# Antibody Mutations Against a Helix-Turn-Helix Domain-Containing Protein

The target is a helix-turn-helix domain-containing protein, whose residues appear without a prefix: MEQGFTLIDPTKPQRTRKPFKPKVYWTPKDVMAHYQVSAATVSRWKKRGAPFVGPGKTQRVEPEKMERWFARQ

The starting antibody Fv has heavy (H:) and light (L:) chains, each numbered sequentially: VH: EVQLVQSGAEVKKPGESLKISCKGSGYNFTNHFIGWVRQMPGKGLEWMGMILPFASDIRYSPSFQGQVTISADKSITTAYLQWSSLKASDTAMYYCARVVFRGGGRYLDPWGQGTLVTVSS VL: DIVMTQTPLSSPVTLGQPASISCRSSQSLVDSSGNNYLSWLQQRPGQPPRLLIYKASTRFSGVPDRFSGSGAGTDFTLKISRVEAEDVGVYYCMQSFERTYTFGGGTKVEIK

All structures and outcomes here come from computation rather than measurement.

## CDR-H3 and CDR-L3 around Q36

Round 1 makes H:R106K in CDR-H3, where the arginine hydrogen-bonds to the backbone of target A33 and H34 and lies against Q36. Applied to the starting design, our first reference, the mutation is predicted to be strongly detrimental to binding. The model finds no reliable placement for the antibody. Since lysine keeps the charge, the reach and hydrogen-bonding geometry of arginine probably matter.

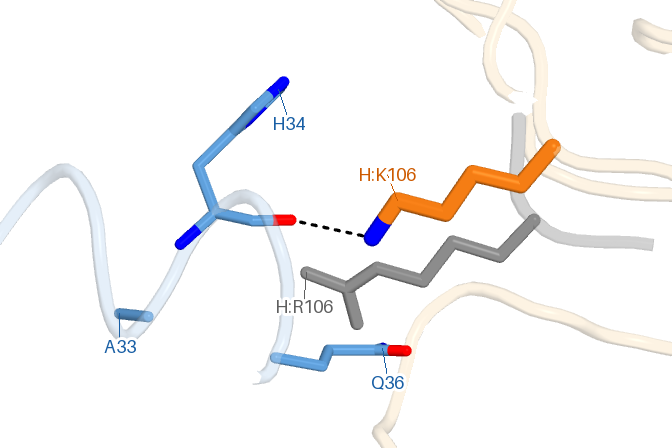
H:R106K is shown with target A33, H34 and Q36, the old side chain in gray, the new in orange and the target in blue. Only one of the repeated predictions is pictured each time, with dashes for its possible hydrogen bonds; the text goes by what most predictions agree on, which may be fewer bonds.

Round 2 tests H:F101W/L:R99Y. In CDR-H3, H:F101 rests against Y35 and Q36; in CDR-L3, L:R99 contacts Q36 and hydrogen-bonds to the backbone of M32 and V37. The pair yields a binder expected to grip about as firmly as the reference, which stays unchanged. The tryptophan bonds to the H34 backbone and contacts Y35 and F70, while the tyrosine keeps only the Q36 packing. Gains and losses may cancel.

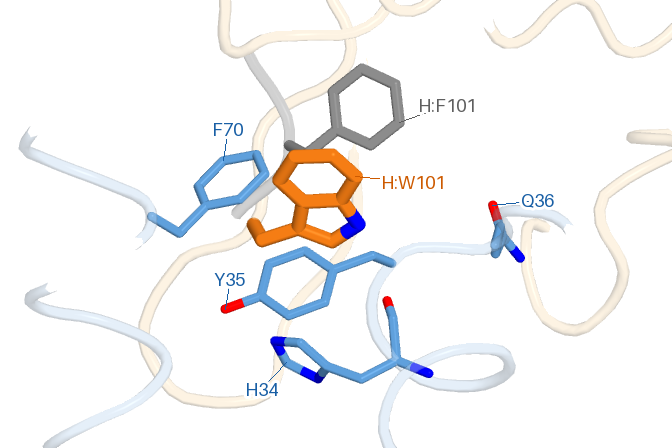
H:F101W is shown with target H34, Y35, Q36 and F70.

Round 3 makes L:Y101N, replacing a CDR-L3 tyrosine that both touches Q36 and hydrogen-bonds to it. Introduced into the reference, it produces a large loss in predicted binding, and the bound arrangement becomes uncertain. Asparagine can form hydrogen bonds but may be too short to reach Q36.

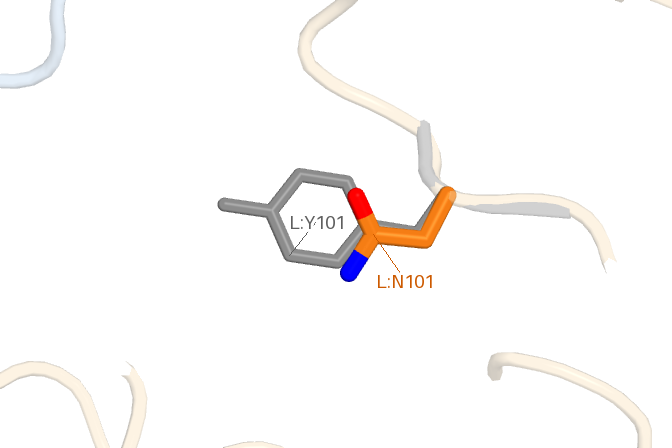
L:Y101N is shown with the reference overlaid on the new pose and no target residue close enough to draw.

Round 4 tries H:R106Y at the arginine that meets A33, H34 and Q36. The computed binding verdict is strongly unfavorable, and no trustworthy complex emerges. A tyrosine hydroxyl probably cannot replace a guanidinium group, which offers several donors to backbone carbonyls.

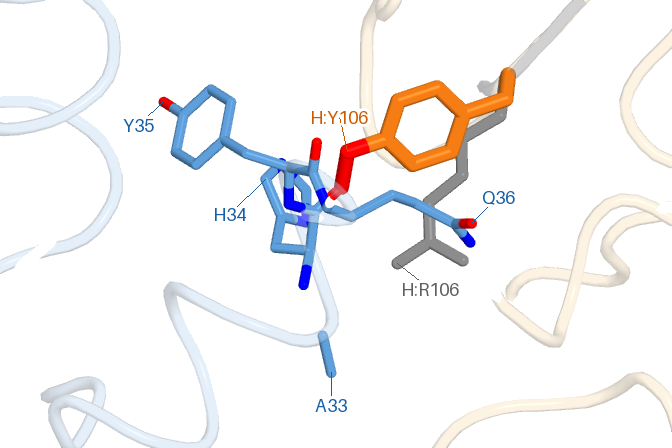
H:R106Y is shown with target A33, H34, Y35 and Q36, the reference overlaid on the new pose.

Round 5 makes L:Y101F, removing the hydroxyl from the tyrosine that bonds to Q36. The modelled interface is plausibly far less stable, with no well-defined docking. Because the ring remains, the result suggests that this position depends on its polar tip.

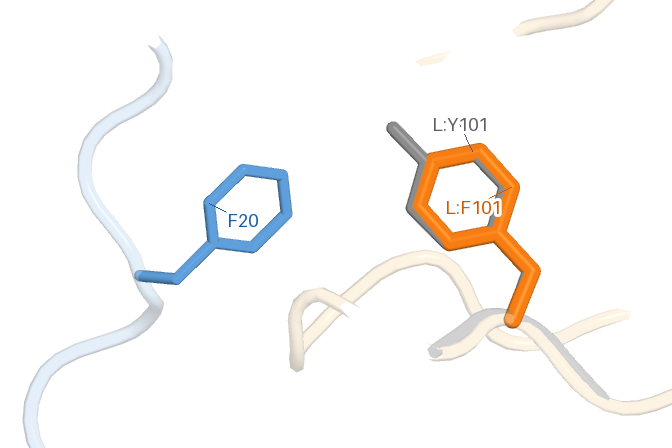
L:Y101F is shown with target F20, the reference overlaid on the new pose.

## CDR-H2 and the Q36–S38 loop

Round 6 combines H:D57L/L:Y101S. In CDR-H2, H:D57 lies against V37 and S38 and hydrogen-bonds to T41 and to both the backbone and side chain of S38; L:Y101 holds Q36. The pair is predicted to be highly detrimental to binding, and its placement is unreliable. Both mutations plausibly remove hydrogen bonds, but their effects cannot be separated.

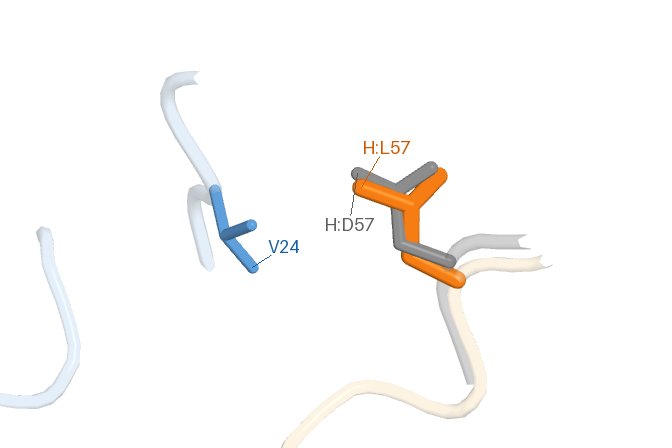
H:D57L is shown with target V24, the reference overlaid on the new pose.

Round 7 makes L:Y101R at the tyrosine that touches and bonds to Q36. This yields a binder predicted to grip more firmly, and it becomes the reference. The arginine keeps a hydrogen bond to Q36 without the packing, and the L:F97 backbone gains a bond to Q36 as well. Alongside the asparagine, phenylalanine and serine variants, this suggests that the position needs both length and a hydrogen-bonding tip.

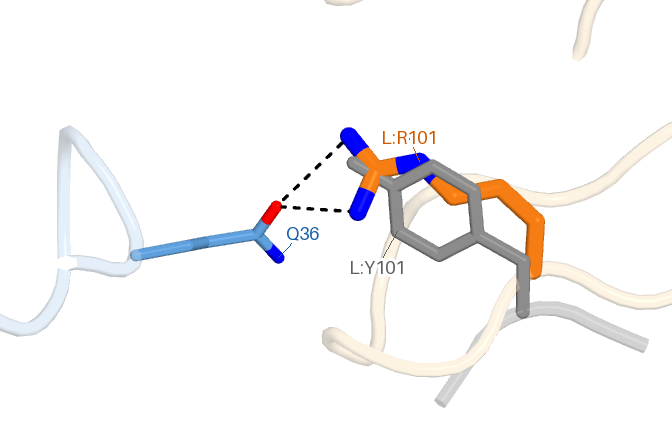
L:Y101R is shown with target Q36.

Round 8 tests H:F33L/H:R106Q. H:F33, in CDR-H1, contacts Q36 and V37 in the starting complex, and H:R106 still bonds to the A33 and H34 backbone. Introduced into the new reference, the pair produces a large loss in computed binding, leaving no dependable pose. Both replacements are smaller and may fall short of their partners, though neither is tested alone.

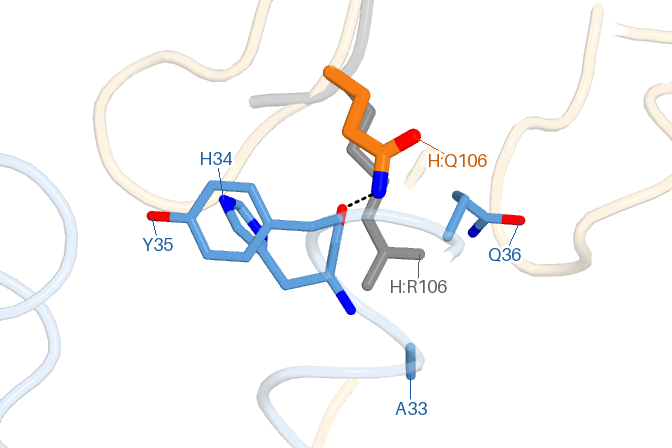
H:R106Q is shown with target A33, H34, Y35 and Q36, the reference overlaid on the new pose.

Round 9 tests H:R59D/H:R106Q, changing that same arginine and one in CDR-H2 that only grazes Q36, V37 and S38. The predicted binding verdict is unfavorable. H:D59 makes no consistent contact, H:Q106 merely brushes H34 and Q36, and the L:E98 backbone loses its bond to Q36, although L:R99 gains one. Losing the bonds made by H:R106 is a likely contributor.

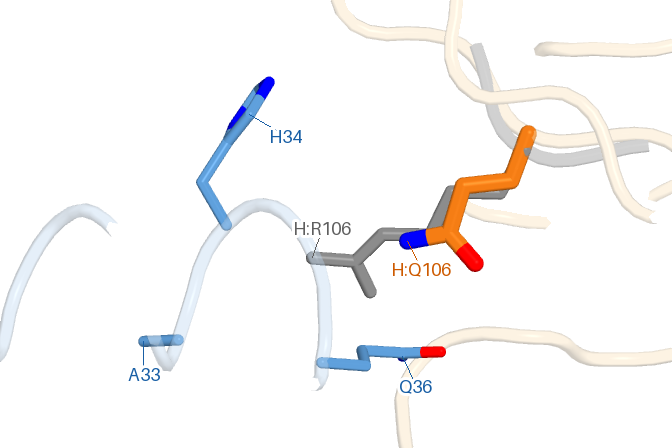
H:R106Q is shown with target A33, H34 and Q36.

Round 10 makes H:M50N/H:D57H in CDR-H2. The methionine hardly reaches Q36, whereas the aspartate bonds to S38 and T41. The modelled interface is plausibly much less stable, and the antibody has no convincing placement. Histidine may fit the aspartate's polar site poorly, but H:M50N could also contribute.

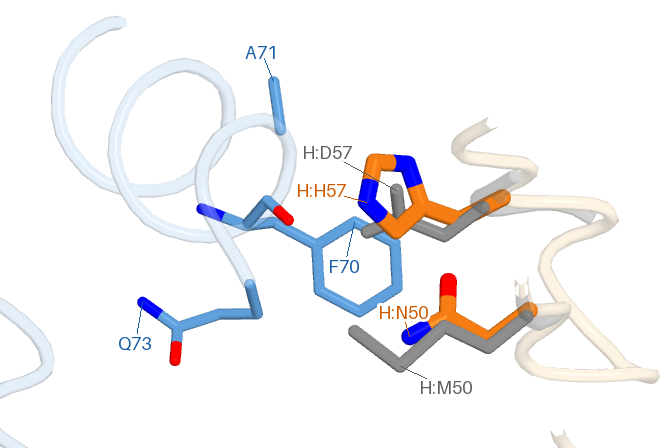
H:M50N/H:D57H is shown with target F70, A71 and Q73, the reference overlaid on the new pose.

Round 11 changes that partner of S38 and T41 on its own, with H:D57K. The mutation is predicted to be severely detrimental to binding, with no clear bound arrangement. Aspartate accepts hydrogen bonds from hydroxyls and backbone amides, which lysine cannot do. A need for a compact acceptor would also fit the leucine and histidine variants.

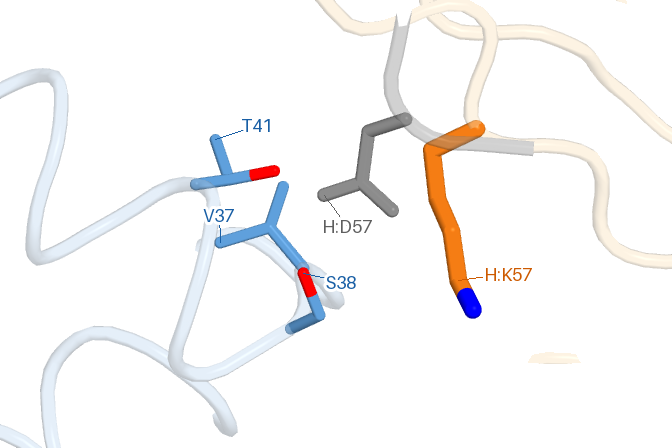
H:D57K is shown with target V37, S38 and T41.

## The CDR loops along the target helices

Round 12 tests H:G103R/L:R99Y. The CDR-H3 glycine lightly touches E67, while L:R99 contacts Q36 and bonds to the V37 backbone. The resulting binder is expected to grip far less firmly than the reference. H:R103 only skims E67, forming no salt bridge; L:Y99 keeps the Q36 packing but loses the backbone bond, and contacts shift across CDR-H2. These changes do not readily explain so large a loss, especially as L:R99Y belongs to a neutral pair in round 2.

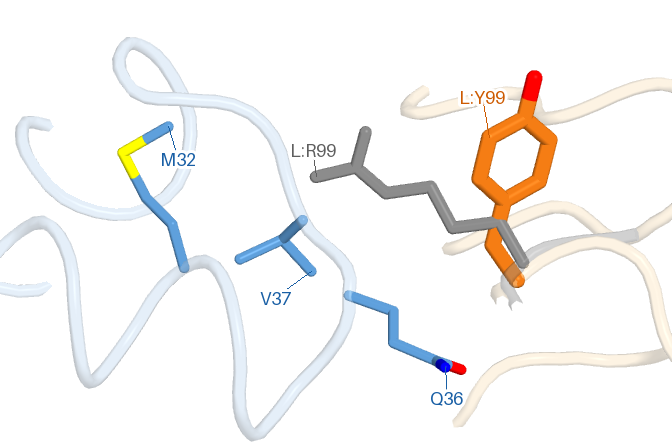
L:R99Y is shown with target M32, Q36 and V37.

Round 13 tests H:A55D/H:G104Y. The CDR-H2 alanine sits against T41 and R44, and the CDR-H3 glycine has no lasting target contact. The pair produces a gain in predicted binding and joins L:Y101R in the reference. H:D55 keeps the packing while adding a hydrogen bond to T41 and a salt bridge with R44. H:Y104 lies against W26 and H34, and the H:G103 backbone gains a bond to H34. Charge pairing and added aromatic surface may both help, but neither mutation is isolated.

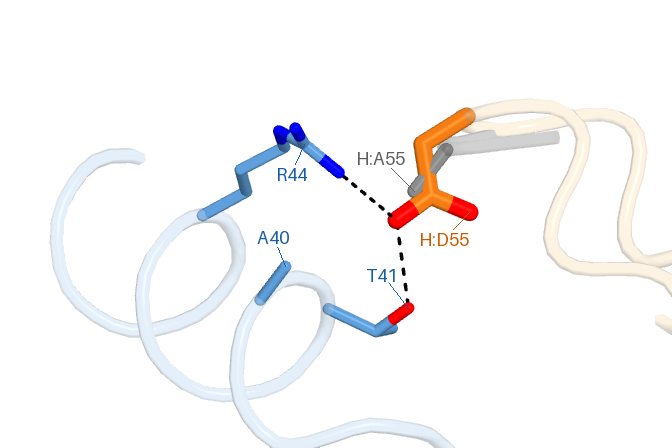
H:A55D is shown with target A40, T41 and R44.

Round 14 makes H:Y104H/H:R106S, replacing the tyrosine on W26 and H34 and the arginine on A33, H34 and Q36. The computed binding verdict is strongly unfavorable. The histidine only grazes W26 and H34, the serine has no stable contact, and backbone bonds from H:G103 to E67 and L:E98 to Q36 disappear. Shortening both side chains probably loosens the hold of CDR-H3.

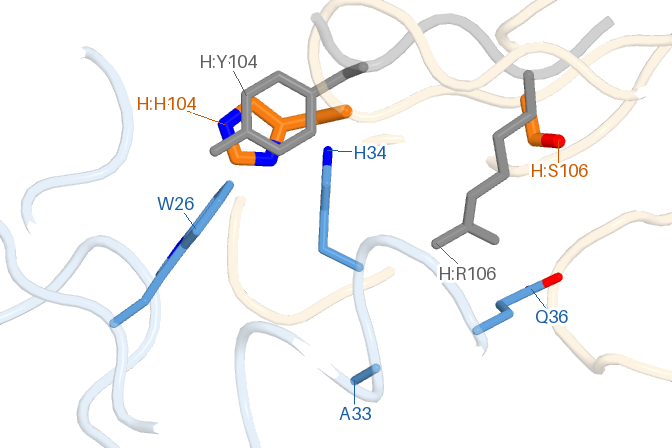
H:Y104H/H:R106S is shown with target W26, A33, H34 and Q36.

Round 15 tests H:N31G/H:F54R. In CDR-H1, H:N31 touches Q73; in CDR-H2, H:F54 nestles among T41, R44, W45 and R48. The modelled interface is plausibly less stable. H:G31 just brushes F70, and H:R54 bonds to the Q73 backbone but lies against the similarly charged R48. H:D55 gains bonds to W45 and R48 while losing its bond to T41. Charge repulsion and lost aromatic packing are likely costs, though the glycine may share responsibility.

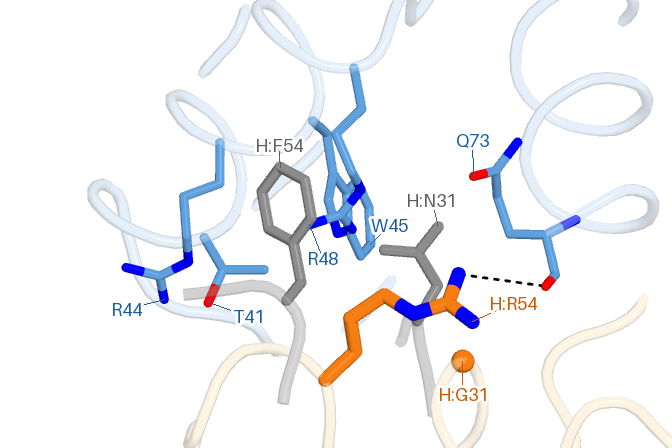
H:N31G/H:F54R is shown with target T41, R44, W45, R48 and Q73.

Round 16 makes H:F54W/H:D55N, changing the same phenylalanine and the aspartate that bonds to T41 and R44. The pair is predicted to be detrimental to binding. Tryptophan contacts only W45 and R48, and asparagine keeps the T41 hydrogen bond without the packing or salt bridge. The missing charge, a poorer fit of the larger ring, or both could account for this.

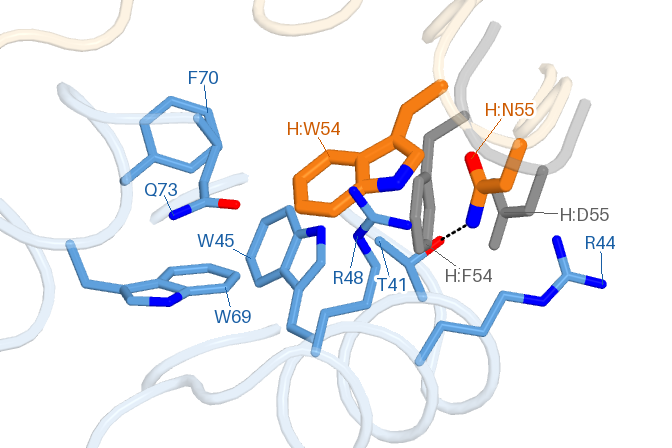
H:F54W/H:D55N is shown with target residues including T41, R44, W45 and R48.

Round 17 tests H:N31S/H:F101A, at residues that contact Q73 and the Y35–Q36 pair, respectively. It yields a binder expected to grip less firmly than the reference. The serine still touches Q73 and bonds to its backbone, whereas the alanine scarcely reaches H34, Y35 and F70. Lost ring packing is a plausible cause, although the mutations are not separated.

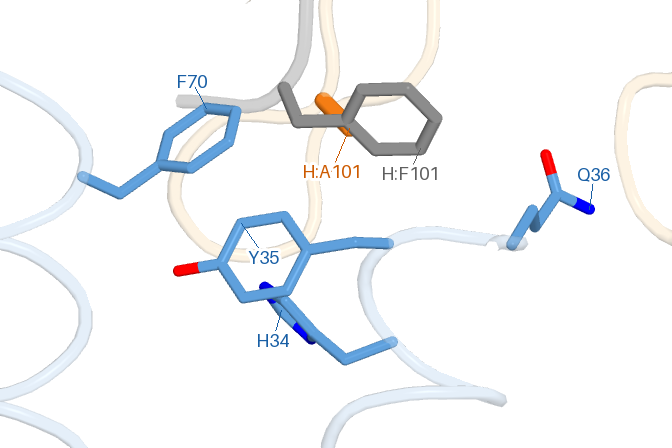
H:F101A is shown with target H34, Y35, Q36 and F70.

## The whole interface

The best design is the round 13 reference, carrying H:A55D/H:G104Y/L:Y101R. It is predicted to bind far better than the start, with moderate confidence in the modelled interface.

Its sequence is: VH: EVQLVQSGAEVKKPGESLKISCKGSGYNFTNHFIGWVRQMPGKGLEWMGMILPFDSDIRYSPSFQGQVTISADKSITTAYLQWSSLKASDTAMYYCARVVFRGYGRYLDPWGQGTLVTVSS VL: DIVMTQTPLSSPVTLGQPASISCRSSQSLVDSSGNNYLSWLQQRPGQPPRLLIYKASTRFSGVPDRFSGSGAGTDFTLKISRVEAEDVGVYYCMQSFERTRTFGGGTKVEIK

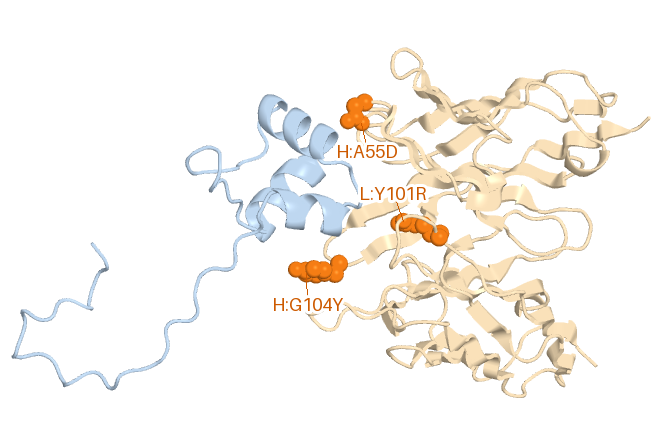
The final complex is shown with the target in pale blue, the binder in pale orange and the side chains that differ from the start as orange spheres.

The predictions favor a binder that surrounds target Q36 with hydrogen bonds, from the backbone of L:S96, L:F97 and L:E98 and from a long polar side chain at L:101, where arginine ranks best. On either side, they favor arginine at H:106 for the A33 and H34 backbone, and aspartate at H:57 for S38 and T41. Single mutations support these three side-chain preferences.

Paired mutations suggest, less certainly, aromatic packing by H:F54 on the T41–R48 helix, H:F101 on Y35 and Q36, and H:Y104 on W26 and H34, along with a negative charge at H:55 facing R44. The predictions argue against replacing H:R106 or H:D57, putting a short or nonpolar residue at L:101, removing those aromatic contacts, or placing a positive charge beside target R48.